The binder covered a patch of the bacterial BP74 N-terminal domain-containing protein made up of an exposed strand edge and the loops around it. Such an edge offers backbone groups for hydrogen bonding, while the neighboring side chains supply a mix of nonpolar, polar and charged surface.

Target sequence: MPRYFAFMQREDQEFVFELTDEEKIAHARRILSGEEKQEVHVMGQIRPGAKSYNPGWDYHVLPDSVRFFQMAIEVCDANMQYVEDHLDEAGGAFLPGYYWCPWDSTLTREVAP

Starting minibinder, 88 residues: NVEEVLAKSVKELVRYLRSLVRRLGIDSKEIERIIEEIDRNAETITPDELAELLIELAAEFRREGHIVMFVMEPDKGRPAVHVIVKFN

The predicted pose of the binder on its target:
Amino acid sequence: MPRYFAFMQREDQEFVFELTDEEKIAHARRILSGEEKQEVHVMGQIRPGAKSYNPGWDYHVLPDSVRFFQMAIEVCDANMQYVEDHLDEAGGAFLPGYYWCPWDSTLTREVAP
Amino acid sequence: NVEEVLAKSVKELVRYLRSLVRRLGIDSKEIERIIEEIDRNAETITPDELAELLIELAAEFRREGHIVMFVMEPDKGRPAVHVIVKFN
């Protein structure tokens, strides 16, 4: 079964994403429990289109693309609202390959289905 | 078109980067210098030092017309680096 998790950027709204890979689900739970000792952030490849589990945004992260990262090169760093406002530009010069790596993202909770 | 490779050591990273430079036909002294610096320090480089060099390297690839992204993930006490290359 898919599982759902949320991350926040500092004072910004929540962004909810789906995970289906059991190893990534377990890793997300280790992050939330504090067992993951490294400070990690959330990244993945985005696509235009709202998902019912992420209704605040007109885009979503592909479940199979999700990674938890310590550091990423800043070609992909942007906040949620900037992505929303420039969504029609994504996948070109903005967010090449649709990779999005918000450096200030922090996993906050597992979301009930 | 995207190529994504996970390098689980600095030596694997250097090997991949040299292959990438050759495949892309890049003739850049700056890129060669940065890769050599990473290779020379492979056994002692800290994650922060590596990140600084990779930031510089991504900028140099960009100057050569190539989008190359580096993502450092937690792994067994040594950095694992995804290299993500966007081809046209």

All structures and binding effects described here were computed, and none was measured.

In the starting design, the binder's second strand paired with that edge, F70 and M72 making backbone hydrogen bonds along the stretch from target Q70 to I73. Binder E4 and E73 formed salt bridges with target R67, while binder V2, M69 and I84 gathered around target Y99. Each step mutated the current lead, meaning the best-ranked design so far, and was compared with it. Mutations always refer to the binder.

## Step 1: Positions 72 and 86

M72F+K86I was predicted to bind far more tightly than the start. F72 kept methionine's backbone hydrogen bonds to target Q70 and M71 and still rested against M71. On the third strand, K86 had touched only target G97, whereas I86 also reached P96 and Y99. A branched hydrocarbon plausibly suits those rings better than lysine, although neither mutation was tested alone. Both were carried forward.

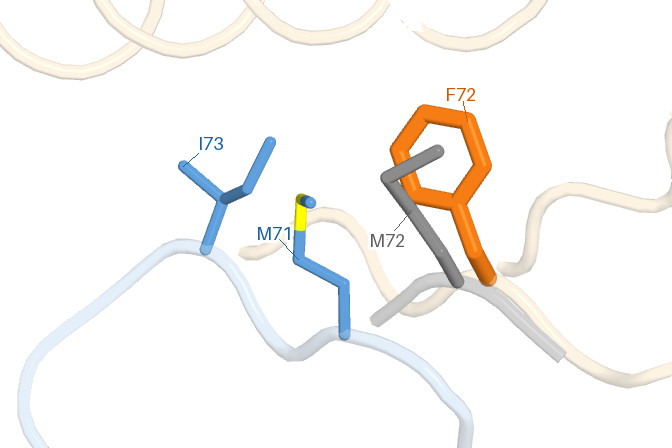
M72F beside target M71 and I73, with the old side chain in gray, the new one in orange and target residues in blue. These views use one predicted model apiece and draw its polar contacts as dashes; some don't hold up in repeat predictions, and the text doesn't count them.

## Step 2: Positions 70 and 72

F70Q+F72W ranked far worse. Both positions had paired with the target strand, and the variant could not be placed reliably on the target. Glutamine may have removed useful nonpolar bulk, or tryptophan may have been too large.

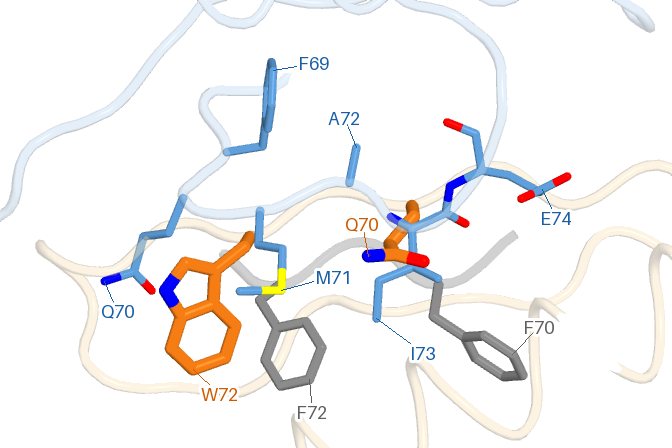
F70Q+F72W laid onto the earlier design's pose, along target F69 to E74.

## Step 3: Positions 54, 67 and 86

The calculation strongly disfavored L54F+I67K+I86A. Helix residue L54 had only grazed target I73, but I67 and I86 had both leaned on target P96. No trustworthy complex emerged, so it is only an inference that charged lysine and small alanine covered this loop poorly.

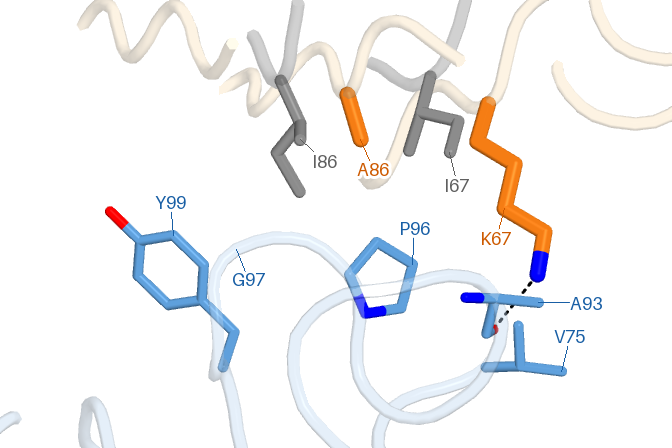
I67K+I86A near target P96, G97 and Y99.

## Step 4: Positions 8, 74 and 86

K8E+P74S+I86F was expected to be a weaker binder. Loop position 8 had no lasting target contact in either form. S74 gave up proline's packing against target V40 but gained hydrogen bonds to H27, E36 and Q38, and F86 kept isoleucine's partners. The contacts do not readily explain the decline, though exposed hydrogen bonds often add little because they replace bonds to water.

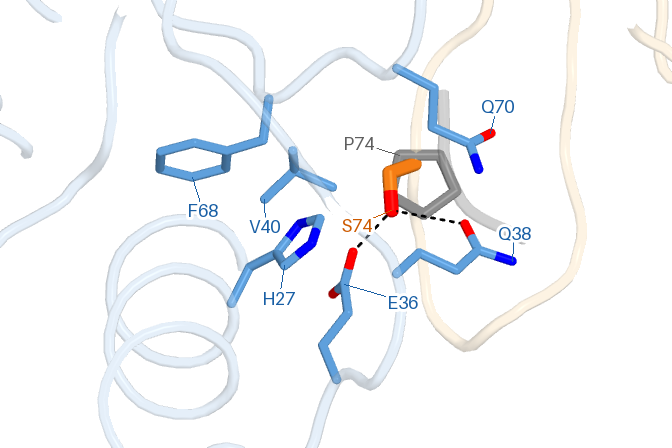
P74S among target H27, E36, Q38, V40 and Q70.

## Step 5: Positions 73 and 75

Weaker binding was predicted for E73K+D75E. In this binder loop, E73 had formed a salt bridge with target R67, while K73 merely brushed target E39. E75 lost aspartate's faint contact with target Q38, and binder H82 stopped packing against R67. Reversing a charge beside the arginine is the likeliest cause.

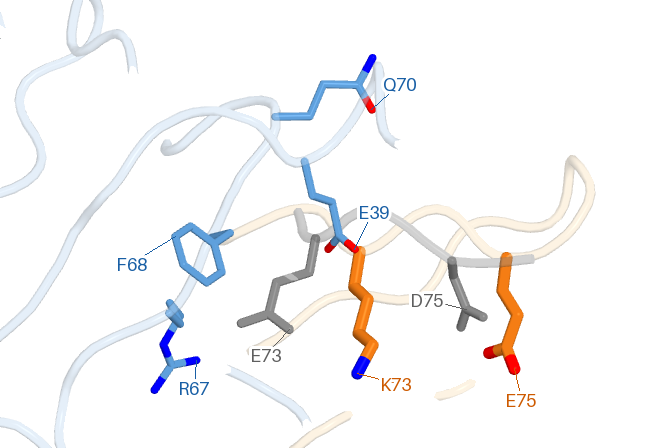
E73K+D75E with target E39, R67, F68 and Q70.

## Step 6: Positions 51, 55 and 86

A51I+I55V+I86T ranked worse. In the third helix, I51 lost alanine's contact with target M71, while V55 stayed against target I73. The smaller, more polar T86 held target P96 but no longer reached G97 or Y99. Binder F72 gained contact with target I73, and binder M69 lost target C76. Thinner nonpolar packing overall may account for the result.

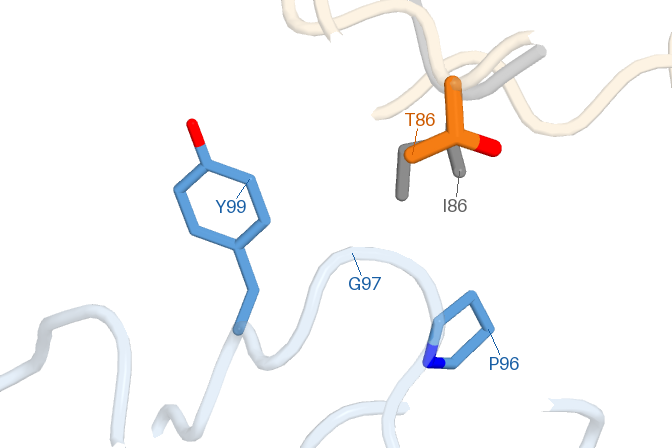
I86T facing target P96, G97 and Y99.

## Step 7: Positions 4 and 73

E4W+E73Q was predicted to bind far more weakly. It removed both glutamates that had paired with target R67, including the first-strand E4 that also hydrogen-bonded to target Y99. The variant's placement was uncertain, but neither neutral replacement could have offset the arginine's charge.

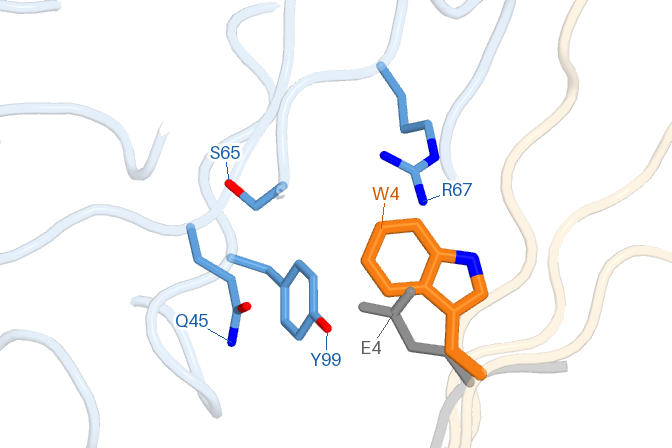
E4W near target Q45, R67 and Y99.

## Step 8: Positions 73 and 74

E73M+P74R was disfavored by the calculation. R74 traded proline's packing on target V40 and Q70 for hydrogen bonds and packing with Q38 and E39. M73 could not keep the salt bridge to target R67, and binder E4 and H82 also lost their bonds to it. The new loop contacts apparently did not repay those losses.

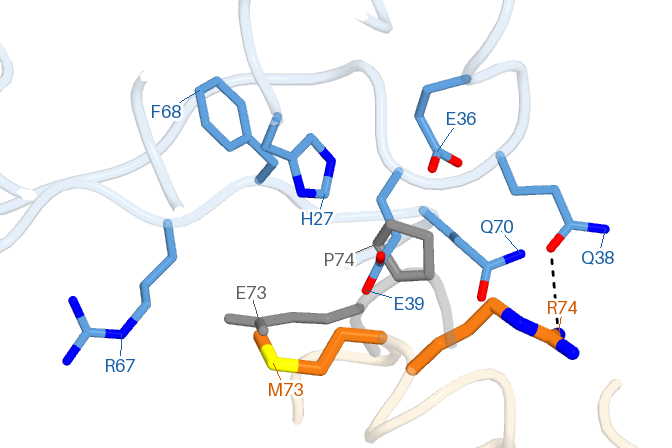
E73M+P74R with target Q38, E39, R67 and Q70.

## Step 9: Positions 4 and 55

E4Y+I55V was expected to make a weaker binder. Y4 only skimmed target R67, losing glutamate's salt bridge and its hydrogen bond to target Y99, and binder H82 came away from R67 too. Since V55 still met target I73, the contacts point more toward position 4.

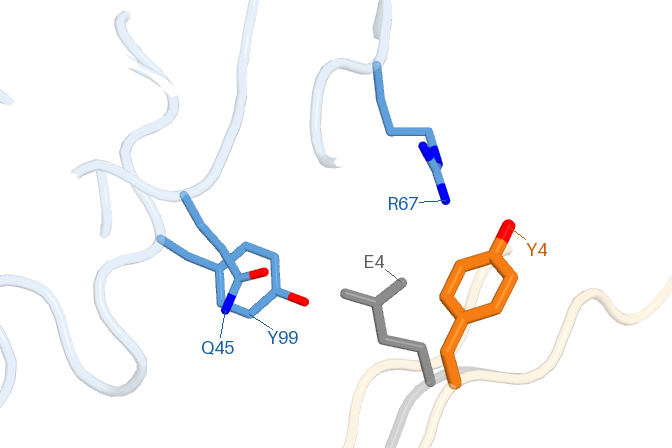
E4Y beside target Q45, R67 and Y99.

## Step 10: Positions 69, 70 and 86

M69V+F70Y+I86L ranked far worse. The long, flexible M69 had spanned target E74, C76 and Y99, but valine reached only E74. L86 lost target G97, while Y70 kept its backbone bond to target I73 and added packing there. Reduced coverage around target Y99 is a reasonable explanation, though the new hydroxyl at position 70 may also have carried a cost.

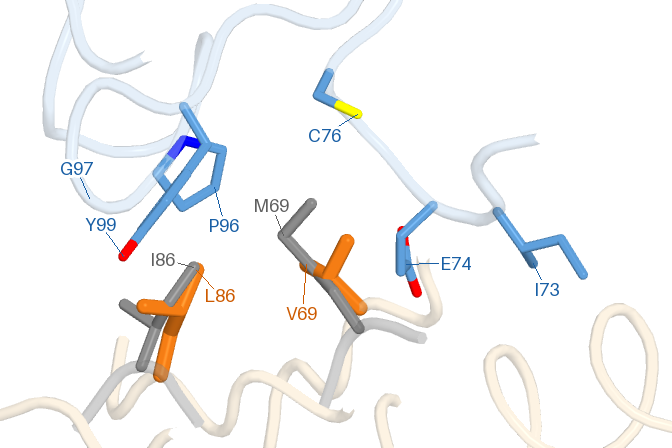
M69V+I86L with target E74, C76, P96, G97 and Y99.

## Step 11: Positions 4 and 72

Much weaker binding was predicted for E4W+F72L, and no dependable arrangement of the complex was found. The variant lacked both E4's charge beside target R67 and the aromatic ring against target M71. Either loss could have mattered.

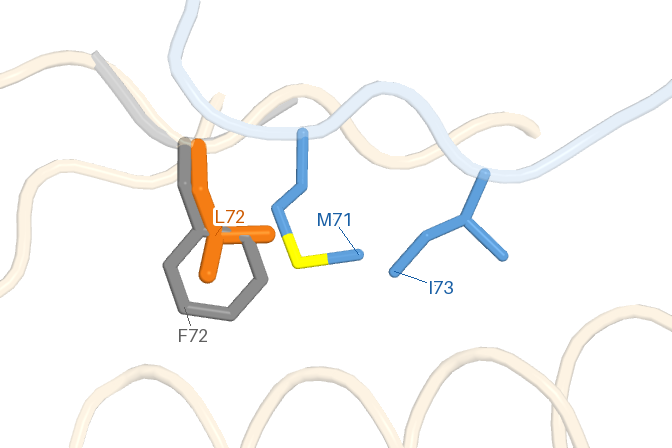
F72L next to target M71 and I73.

## Step 12: Positions 54, 70 and 74

L54P+F70N+P74K was heavily disfavored by the calculation. L54 and F70 had lain by target I73, and P74 against target V40 and Q70, but the new contacts could not be assigned. Proline lacks the backbone NH that a helix relies on, so P54 may have disturbed the binder's own fold.

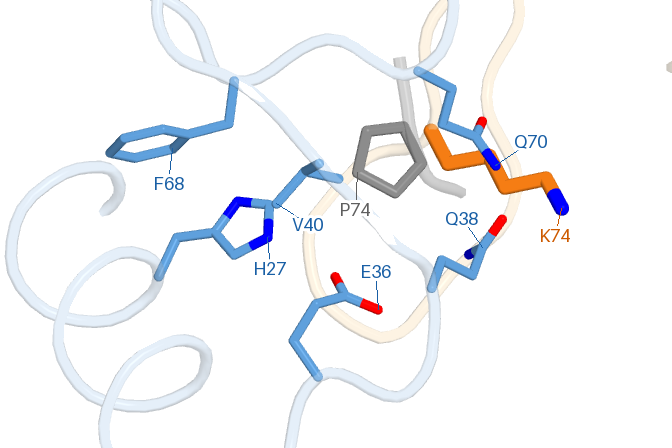
P74K laid onto the earlier design's pose, near target Q38, V40 and Q70.

## Step 13: Positions 68 and 73

V68I+E73N ranked worse. Strand position 68 remained at the fringe, near target E74. The shorter, neutral N73 rested on target E39 instead of pairing with R67. Binder F72 also lost its backbone bond to target Q70, and binder P74 left target V40, suggesting that the end of the paired strand had loosened.

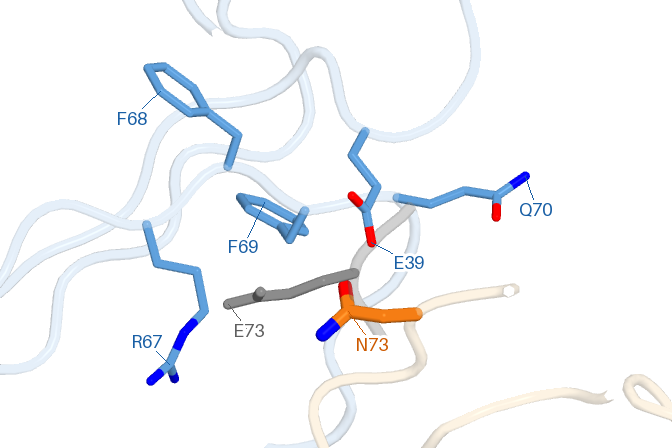
E73N among target E39, R67 and Q70.

## Step 14: Positions 2 and 86

V2F+I86H was predicted to bind more weakly. On the first strand, F2 extended valine's contact with target Y99 to P96 and G97. However, the more polar H86 made no persistent contact with that loop, and binder M69 lost target C76. Covering the loop from position 2 did not appear to substitute for I86.

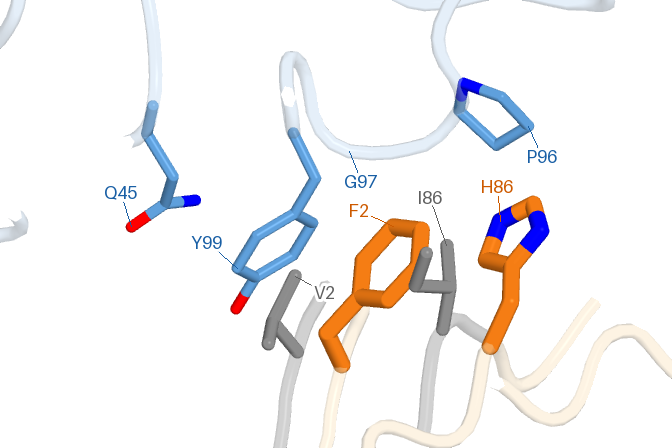
V2F+I86H around target P96, G97 and Y99.

## Step 15: Positions 55, 80 and 82

I55R+A80V+H82R was favored by the calculation and became the current lead. R55 lay against target I73 as isoleucine had, and loop position 80 still made no stable contact. On the third strand, R82 kept histidine's packing against target R67 but lost the hydrogen bond and brought like charges close together. Arginines can stack, yet these contacts do not explain the gain.

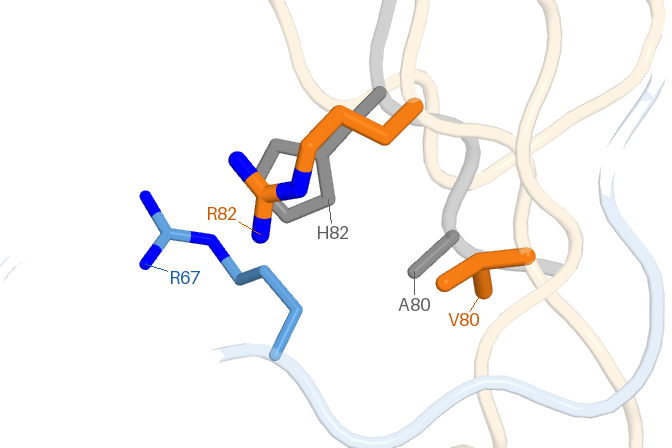
A80V+H82R shown with target R67.

## Step 16: Positions 72 and 73

F72L+E73V was expected to be a far weaker binder. L72 kept the backbone hydrogen bonds but no longer packed against target M71, while binder L54 gained contact with target I73. In the current lead, E73 only grazed target R67, F68 and Q70, and V73 grazed just F68. The lost ring therefore seems the likelier cause, although removing a negative charge near binder R82 and target R67 could also have hurt.

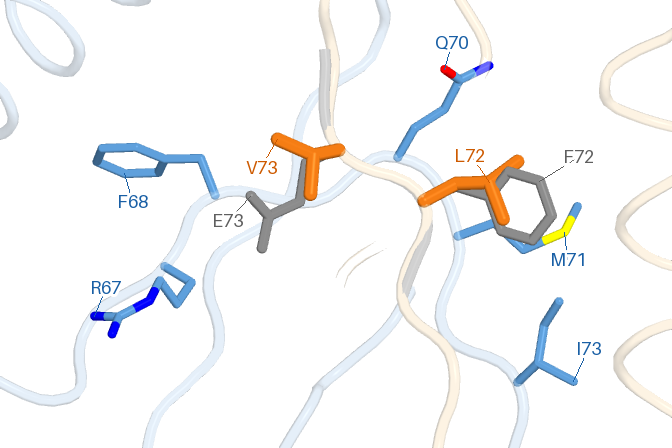
F72L+E73V with target R67, F68, Q70, M71 and I73.

## Step 17: Positions 2 and 55

Tighter binding was predicted for V2S+R55I, and both mutations were kept. S2 preserved valine's packing against target Y99 and added a hydrogen bond to it. Position 55 returned to isoleucine, still touching target I73 and a natural nonpolar match for it. Either change could have supplied the gain.

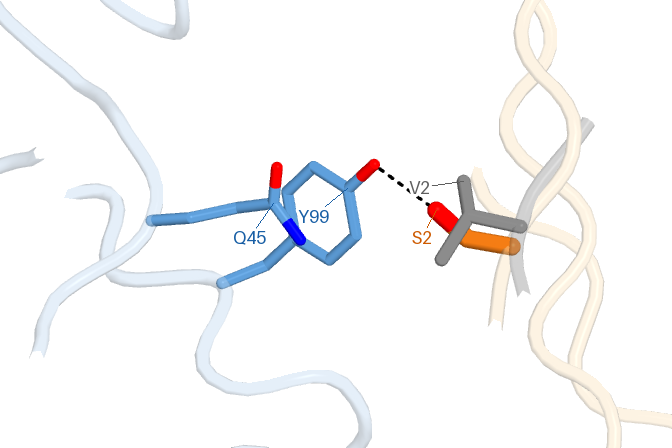
V2S beside target Q45 and Y99.

## Step 18: Positions 51 and 72

A51L+F72H ranked worse. L51 reached target I73 as well as M71, H72 kept phenylalanine's contacts, and binder P74 exchanged target H27 for Q70. The contacts give no clear reason, but histidine may be too polar for target M71, or leucine may have crowded the helix.

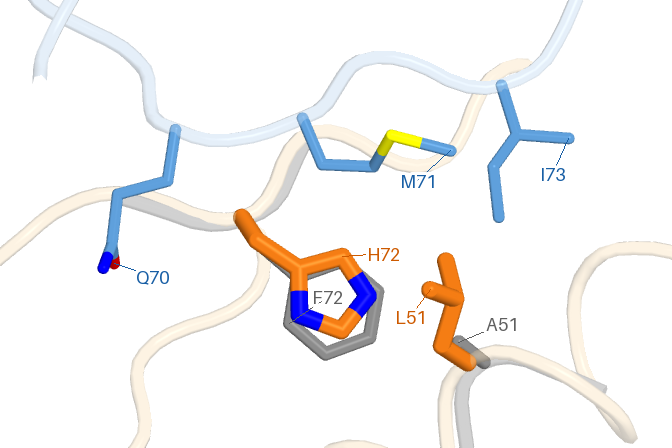
A51L+F72H near target Q70, M71 and I73.

## The final design

The best design was the lead from step 17, which ranked far better than the start and had a confidently predicted interface. It differed from the start by V2S+M72F+A80V+H82R+K86I.

Final sequence: NSEEVLAKSVKELVRYLRSLVRRLGIDSKEIERIIEEIDRNAETITPDELAELLIELAAEFRREGHIVMFVFEPDKGRPVVRVIVIFN

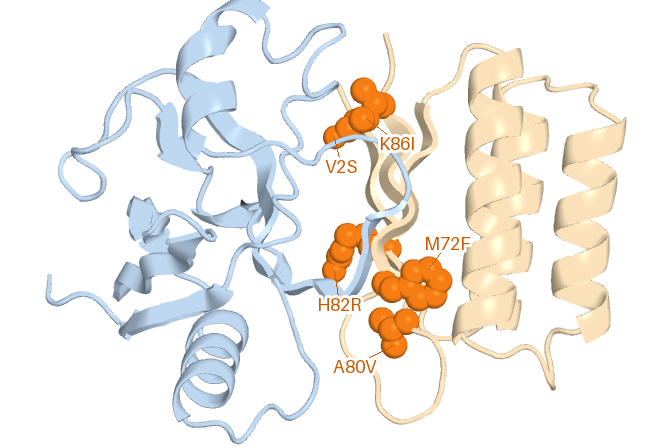
The final complex, with the target in pale blue, the binder in pale orange and side chains that differ from the start as orange spheres.

## What this target wants

The predictions favored a binder strand paired with the target's Q70 to I73 edge, with phenylalanine at binder positions 70 and 72 and a long nonpolar M69 reaching toward target C76 and Y99. Alongside it, the best design had a small A51 against target M71 and I55 against target I73. Binder V71, against target M43 and F69, and I84, against target Y99, were never varied.

At the target's P96 to Y99 loop, the predictions favored isoleucine at binder positions 67 and 86, with S2 and E4 hydrogen-bonding to the tyrosine. E4 also supplied the salt bridge to target R67. Every variant replacing binder E73 or P74 ranked worse, although E73's own salt bridge did not persist, and binder R82 was tolerated beside R67.

The calculations argued against removing those glutamates, shortening M69, replacing F72 or I86, or putting proline in the third helix. Because mutations always came in groups, these preferences are patterns across variants, and no single residue's contribution was isolated.